Minibinder mutations against sulfate adenylyltransferase subunit 1

The binder covers a surface of sulfate adenylyltransferase subunit 1, from Burkholderiales, that is built mainly of strands and loops, with a short helical stretch at one side. Much of it is hydrophobic, with polar and charged side chains interspersed. The binder has 65 residues, forming two helices joined by an aspartate-rich loop. All structures and outcomes here are model predictions, and none has been checked by experiment.

Target sequence (possibly a single domain of the protein): MRLAGEVVDVVEAGQSAGVVLDRQLDVSRGDWISTPSTIHETQRFSATLAWLDTEPAVVGRKYWVRHGNRWVQARITAIESRLDIHTLEAIDANQLAVNEIGHVIVETQQALPVESYQSNRVGGSLIIVDPATNRTSGALLVKGAA

Starting binder: QSFLIILLEKLFDLLRKFMKLFDDFIDDDDDDDDDDDFETEREIEERFQKALDSFYIFLQAIERA

Predicted complex (target, then binder):
Amino acid sequence: MRLAGEVVDVVEAGQSAGVVLDRQLDVSRGDWISTPSTIHETQRFSATLAWLDTEPAVVGRKYWVRHGNRWVQARITAIESRLDIHTLEAIDANQLAVNEIGHVIVETQQALPVESYQSNRVGGSLIIVDPATNRTSGALLVKGAA
Amino acid sequence: QSFLIILLEKLFDLLRKFMKLFDDFIDDDDDDDDDDDFETEREIEERFQKALDSFYIFLQAIERA
């Protein structure tokens, strides 16, 4: 749960005093102990997925993702919603077919220093590739911590 | 809402065009690792990023509606 941006939300007021200060990591606000940068490596993040492949994107299937120059195996662990282009509403979906857009949770096999697309266009974008064909199957625009 | 559907189709076509350029760059120009294709590589990445920006702006506009 230590993810980019704010630590976990919920507030535990008196505790923080402690010392720790942040269990984590290098969160972007203070860097000497926690990270001051918004770059924080993680293996799980939420993103908008624009899907371009005629083979649908499905939960649990393994893909490659490229972030910067790193290639890492990943899977979509949840499709939180899909955009219904006729009503512009988010609706449930079990897969994303060609030319569909969805909000997904992605888990990667190695941690990546992703950021939200809004904060860093390059650090918040990934391509996703089908390992069976080595074809680029879609693009991910990171929304933030999952 | 046919206008939004047409716009979305154009955005997907644009993104697909630049992803195909990206795929071709990875496959076709790898043999010249020392030559200076870096400007072409940089142009392809920049155009891909612009396509993603267009998608992002579209998505933000829809979410505000």
């Amino acid at each position: 749960m230590r993810l980019a941006g704010e630590v976990v939300d919920v507030v535990e007021a008196g505790q923080s005093a402690g010392v720790v200060l942040d269990r984590q990591l290098d969160v972007s606000r203070g860097d000497w102990i926690s990270t001051p940068s918004t770059i924080h490596e993680t293996q799980r993040f939420s993103a908008t997925l624009a899907w371009l492949d005629t083979e649908p994107a499905v939960v649990g299937r393994k893909y490659w993702v490229r972030h910067g120059n790193r290639w890492v195996q990943a899977r979509i662990t949840a499709i939180e919603s899909r955009l219904d282009i006729h009503t512009l509403e988010a609706i449930d979906a079990n897969q994303l077919a060609v030319n569909e857009i969805g909000h997904v949770i992605v888990e990667t096999q190695q941690a990546l220093p992703v950021e939200s697309y809004q904060s860093n266009r390059v650090g918040g974008s990934l391509i996703i590739v089908d390992p069976a064909t080595n074809r680029t199957s879609g693009a991910l625009l990171v929304k933030g911590a999952a | 809402q046919s206008f939004l559907i047409i716009l979305l189709e154009k955005l997907f076509d644009l993104l697909r065009k630049f992803m195909k350029l990206f795929d071709d760059f990875i496959d076709d120009d790898d043999d010249d690792d020392d030559d200076d294709d870096f400007e072409t590589e940089r142009e392809i990445e920049e155009r891909f990023q612009k396509a993603l920006d267009s998608f992002y702006i579209f998505l933000q506009a829809i979410e505000r509606a």

At the start, binder F12 sits against target A50, L52, N99 and I101. Further along the first helix, binder D23 hydrogen bonds to target T136. On the second helix, binder Q49, D53 and Y56 gather around target Y117. Mutations always refer to the binder, and each variant is made from the running best, initially the starting design. Both chains have a leucine numbered 52.

1. The predicted affinity of the I26R+F55L variant comes out far ahead of the starting design. On the first helix, I26 only grazes target R66 and W71, whereas R26 lies against W71 and hydrogen bonds to target T136. Arginine plausibly suits this spot because it can both cover an aromatic ring and reach a polar partner. On the second helix, F55 rests on target A50 and I101, while the smaller L55 just brushes them and L141. Binder L15 and R16 also lose packing against target L52, and binder F22 against target R66. R26 offers the more visible explanation, but neither mutation is tried alone. Both are carried forward.

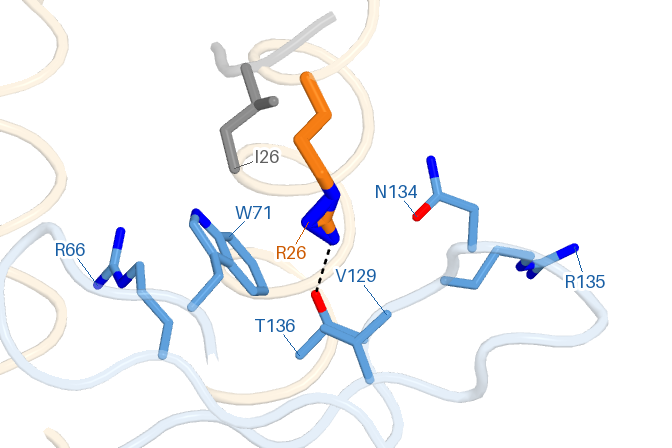
I26R among target R66, W71, V129, N134, R135 and T136, with the old side chain in gray, the new one in orange and target residues in blue. In every panel, a dashed line is a polar contact in that particular model; the text counts only contacts that most of the models share.

2. M19A versus the running best is predicted to bind better. In the first helix, M19 contacts target L52, T136, G138 and A139, and alanine keeps only T136. The gains appear on the second helix, where binder F48 and L52 now reach target A139 and binder Q49 hydrogen bonds to target S125. Removing the long methionine may let that helix settle more closely onto the target. M19A joins the running best.

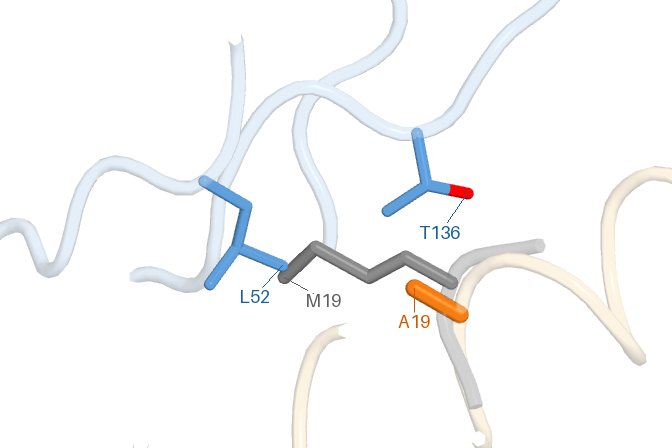
M19A beside target L52 and T136, with the old binder laid onto the new pose.

3. The modeled complex suggests that I5R leaves binding about where it is in the running best. Near the start of the first helix, both isoleucine and arginine lean on target I85. The aliphatic part of arginine can probably stand in for the hydrophobic side chain. The mutation is not kept.

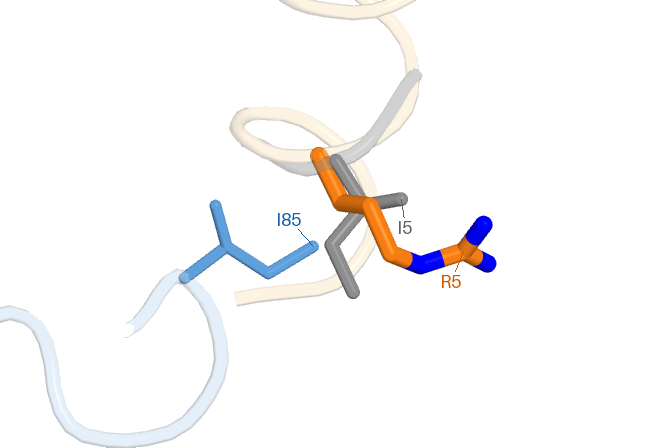
I5R next to target I85, with the old binder superimposed on the new pose.

4. Introduced into the binder, I5V+I62V gives a predicted affinity that is essentially conserved. V5 still meets target I85, and V62, near the end of the second helix, still meets target L88. Binder L52 loses its contact with target A139. Valine appears large enough at both positions, but the running best stays as it is.

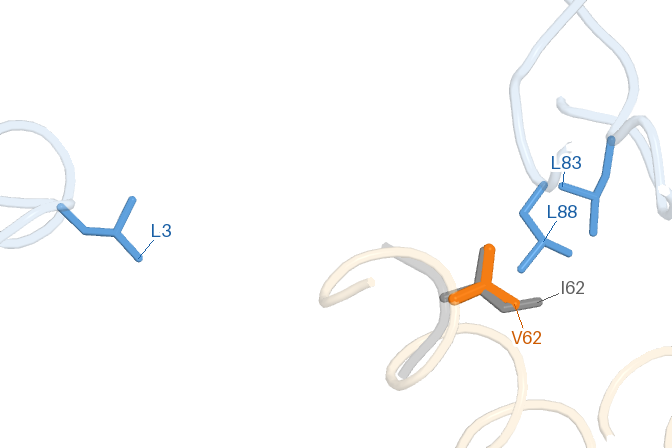
I62V with target L3, L83 and L88.

5. Set against the running best, the E45D variant comes out even in computed affinity. This second-helix position forms a salt bridge with target R66 as either glutamate or aspartate, so the shorter acid seems to have enough reach. Binder R26 gains packing on target V129, and binder L52 trades target A139 for Y117. E45 is retained.

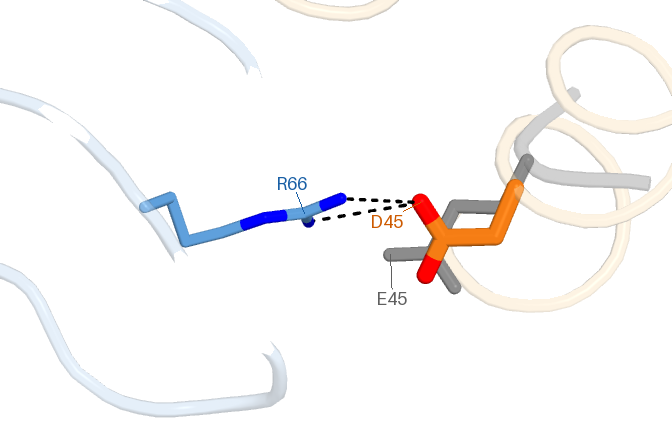
E45D alongside target R66.

6. For I62V+A65S, the prediction is binding equivalent to the running best. V62 again preserves the contact with target L88. The terminal A65 has no stable partner, and serine only skims L88, which probably adds little. Binder L52 again comes away from target A139. Neither mutation is adopted.

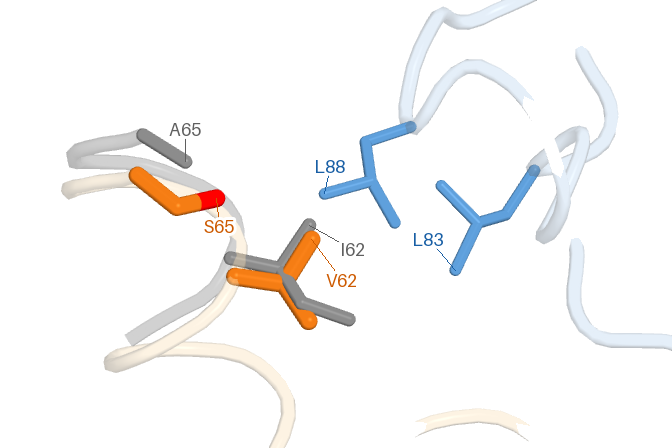
I62V+A65S near target L83 and L88, with the old binder laid onto the new pose.

7. Modeling suggests that D36E does not appreciably change binding. Neither acid makes lasting contact with the target from this position at the start of the second helix. Elsewhere, binder D27 gains a hydrogen bond to target N134, while binder L8 loses target I85 and binder L52 loses target A139. The running best is unchanged.

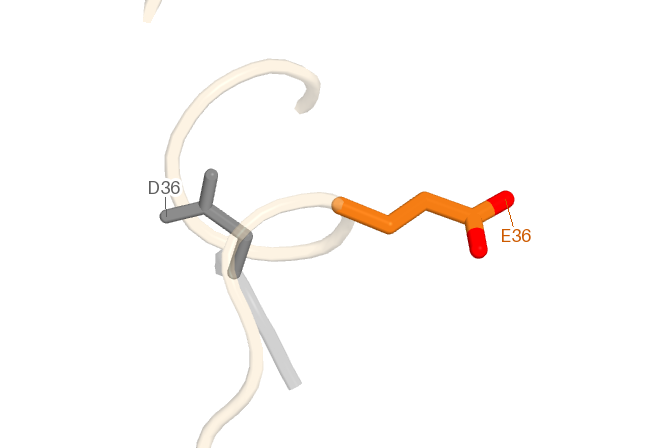
D36E, with the old binder overlaid on the new pose and no target residue close enough to draw.

8. With Q1L in the binder, predicted affinity is compromised. The N-terminal glutamine only brushes target H86, whereas leucine packs against both H86 and L88. Binder L52 loses target A139, but that also happens in variants predicted to be neutral, so the contacts do not explain the decline. Added hydrophobic contact does not guarantee a better design, and Q1L is dropped.

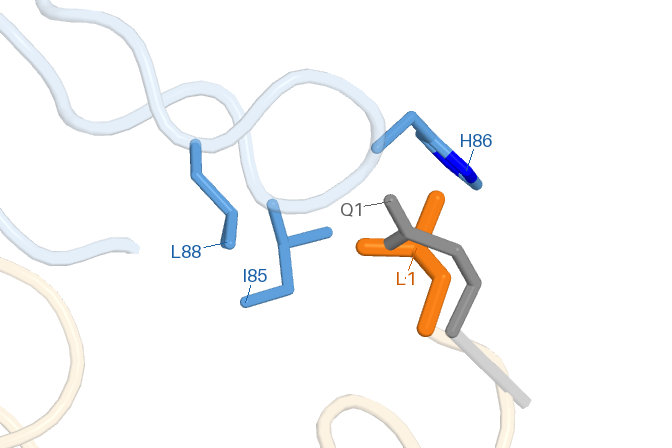
Q1L beside target I85, H86 and L88.

9. The Q1N+F22M+D27A variant comes out ahead of the running best in predicted affinity. N1 gives up the faint contact that Q1 has with target H86. In the first helix, F22 grazes target R66 and T136, while M22 grazes I127 instead, and A27 loses the slight touch of D27 on target N134. The binder also shifts on the target. Trimming these marginal contacts may allow a better overall fit, but no strong new interaction at these positions accounts for the gain, and no single mutation can be credited. All three enter the running best.

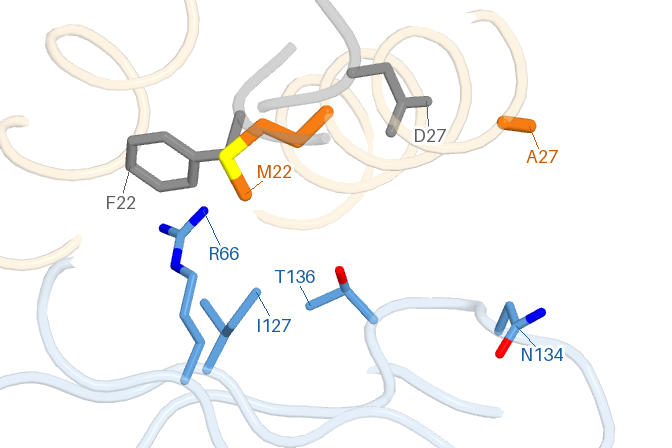
F22M+D27A with target R66, I127, N134 and T136.

10. I5R+D30R, compared with the new running best, is predicted to be equivalent. R5 maintains the packing on target I85. Position 30, in the connecting loop, has no steady partner with either charge, which may be why the reversal matters little. Binder R26 picks up a hydrogen bond to target N134. The pair is not carried forward.

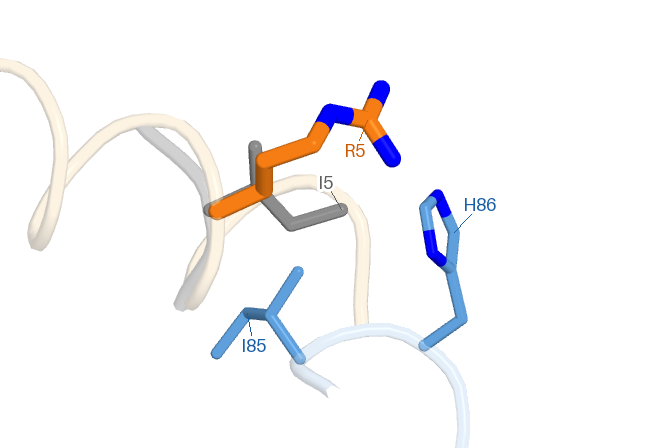
I5R near target I85 and H86.

11. The modeled complex suggests that D30R+A65Q neither tightens nor loosens binding. R30 again makes no lasting contact. At the C-terminus, glutamine reaches just far enough to brush target L88, much as serine does in variant 6. Both positions look peripheral, and the running best stands.

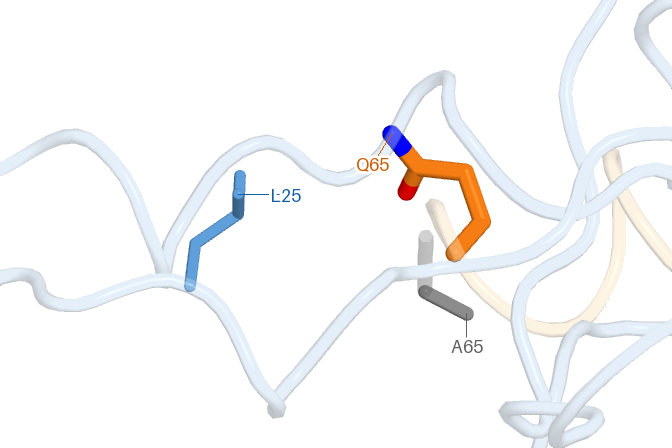
A65Q with target L25.

12. Introducing F12N+L52V severely compromises predicted affinity. On the first helix, F12 spans target A50, L52, N99 and I101, but the small, polar asparagine holds on to target L52 alone. On the second helix, binder L52 lies on target A139 and L141, while valine keeps L141 and exchanges A139 for Y117. The binder takes up a different pose. Loss of the aromatic anchor is a likely cause, although the shorter, branched valine may contribute and the two are not separated. Both are discarded.

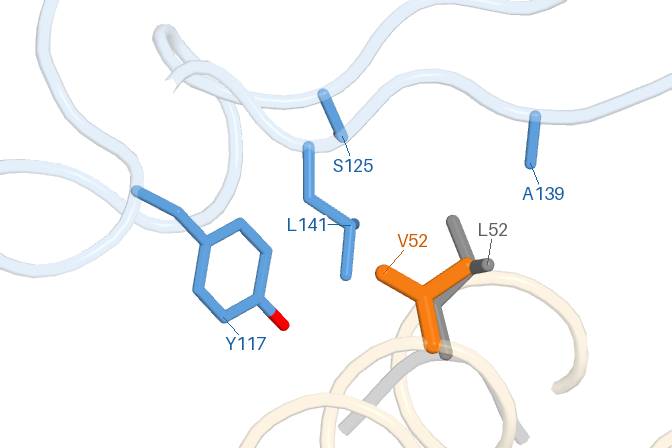
Binder mutation L52V among target Y117, S125, A139 and L141.

13. The expected affinity of I5R, now tried alone on the current running best, comes out even. Arginine keeps target I85 and extends to H86, and binder D53 gains packing against target R121. As in variant 3, position 5 accepts a long charged side chain without evident benefit, so I5 stays.

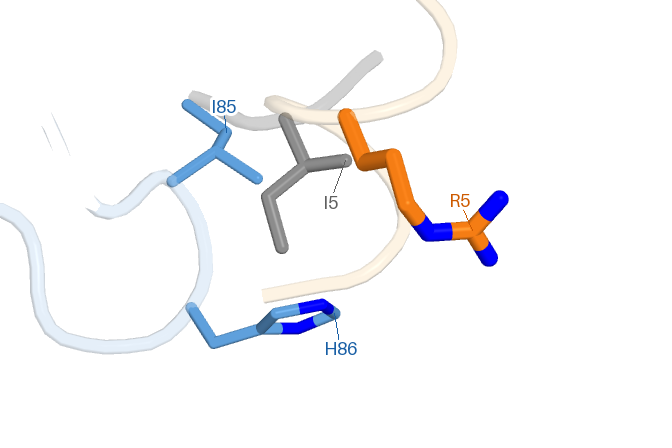
I5R with target I85 and H86.

14. E9Q+R16K+D30R versus the running best is computed to bind about equally well. Positions 9 and 30 have no steady target contact before or after. In the first helix, R16 hydrogen bonds to target N99 and the backbone of target L52. Lysine keeps the N99 bond but packs against that leucine instead. The pose shifts, and binder R26 gains packing and a hydrogen bond with target N134. Either long basic residue seems workable at 16 in this setting. None of the three is kept.

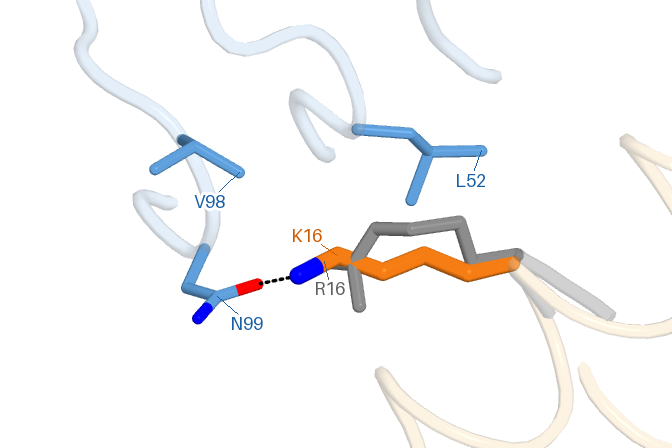
R16K beside target L52, V98 and N99.

15. According to the modeled complex, L4F leaves binding largely unchanged. Leucine and phenylalanine both rest on target L88 from the start of the first helix, and the larger ring finds no additional partner. Binder D53 gains packing on target R121, with no clear effect on the outcome. L4 is retained.

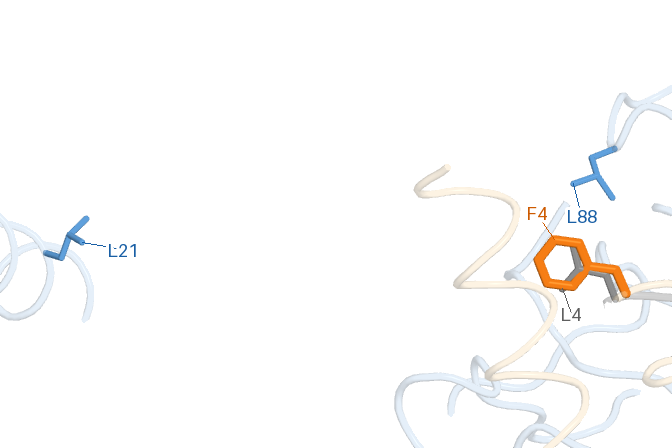
L4F near target L21 and L88.

16. Introduced together, I5R+D33T conserve the predicted affinity. R5 once more lies against target I85. Position 33 is in the loop and has no stable target contact as aspartate or threonine, so its charge appears to matter little here. The running best does not change.

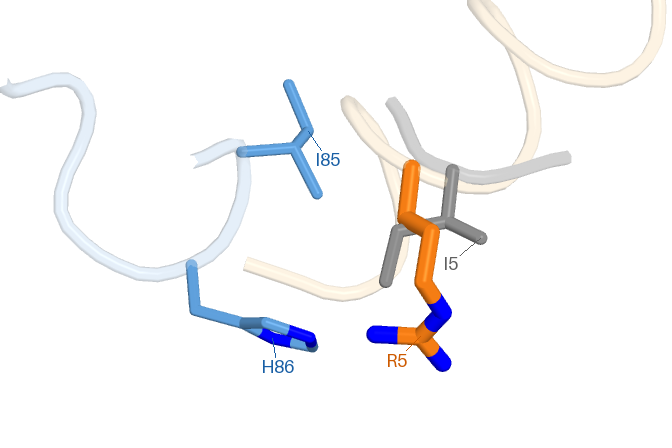
I5R alongside target I85 and H86.

17. In computed affinity, the D35E variant is level with the running best. The pose shifts, but neither side chain engages the target from the start of the second helix. Like D36E, this swap preserves charge at a position outside the interface. It is not adopted.

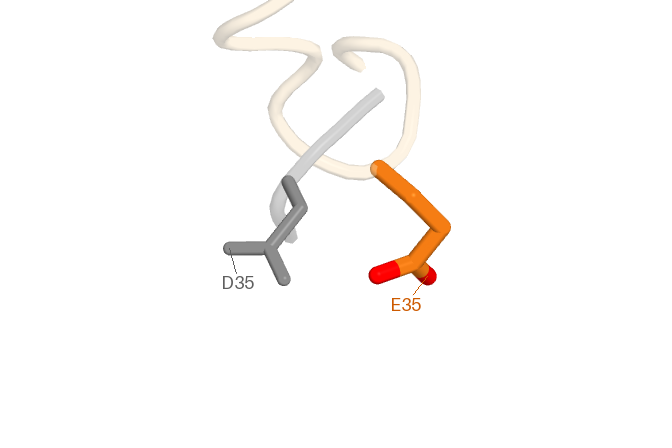
D35E, with the old binder laid onto the new pose and no target residue near enough to show.

18. For D30R+E45D+I57E against the running best, the prediction is equivalent binding. R30 has no steady partner, and D45 preserves the salt bridge to target R66. On the second helix, I57 only skims target Q15, whereas E57 forms a salt bridge with target R121. Binder R26 also gains a hydrogen bond to target N134. The new charge pair may add little because R121 already pairs with binder D53. These mutations are left out.

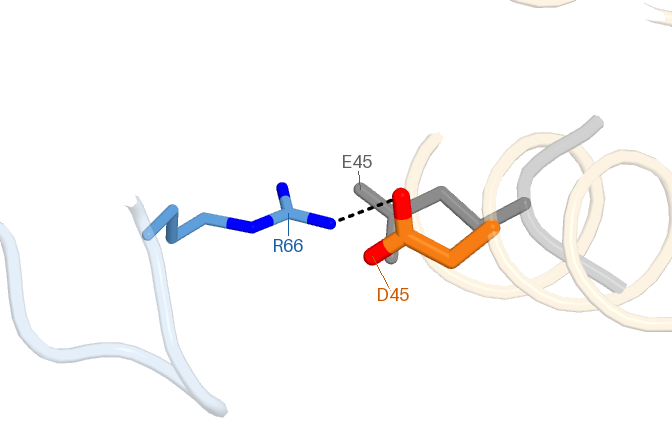
E45D next to target R66.

The best design overall is variant 9, which carries Q1N+M19A+F22M+I26R+D27A+F55L relative to the start. It is predicted to bind far better than the starting design, and its interface is modeled with confidence.

Final binder: NSFLIILLEKLFDLLRKFAKLMDDFRADDDDDDDDDDFETEREIEERFQKALDSLYIFLQAIERA

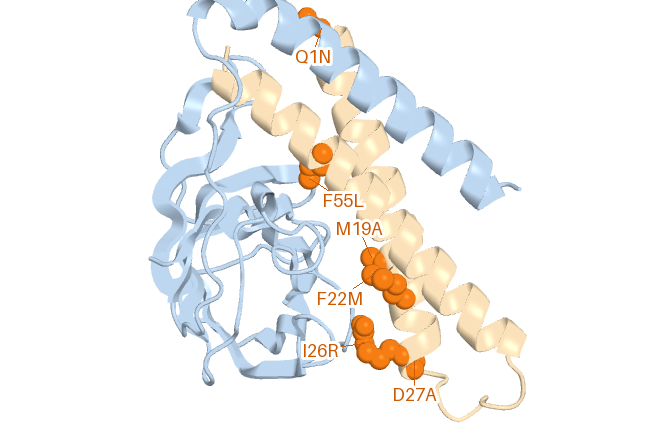
The final complex, with the target in pale blue, the binder in pale orange and side chains that differ from the start as orange spheres.

The predictions favor a hydrophobic center, with aromatic binder F12 over target A50, L52 and I101, and binder F48 and L52 over target I127, A139 and L141. Alanine is favored over methionine at binder 19, apparently because it leaves room for the second helix.

Around that center, the favored design matches polar partners. Binder R26 covers target W71 and joins D23 in hydrogen bonding to target T136, although its benefit is only seen together with F55L. A long basic residue at binder 16 reaches target N99, and either acid at 45 pairs with target R66. Binder Q49, D53 and Y56 engage the region around target Y117 and R121, but no variant tests alternatives there.

The edge at target I85 and L88 is more permissive, accepting the substitutions tried at binder 4, 5, 62 and 65. Variants that alter binder 30, 33, 35 or 36 bring no predicted gain. The predictions argue against leucine at binder 1, and most strongly against shrinking binder F12 and L52 together to asparagine and valine.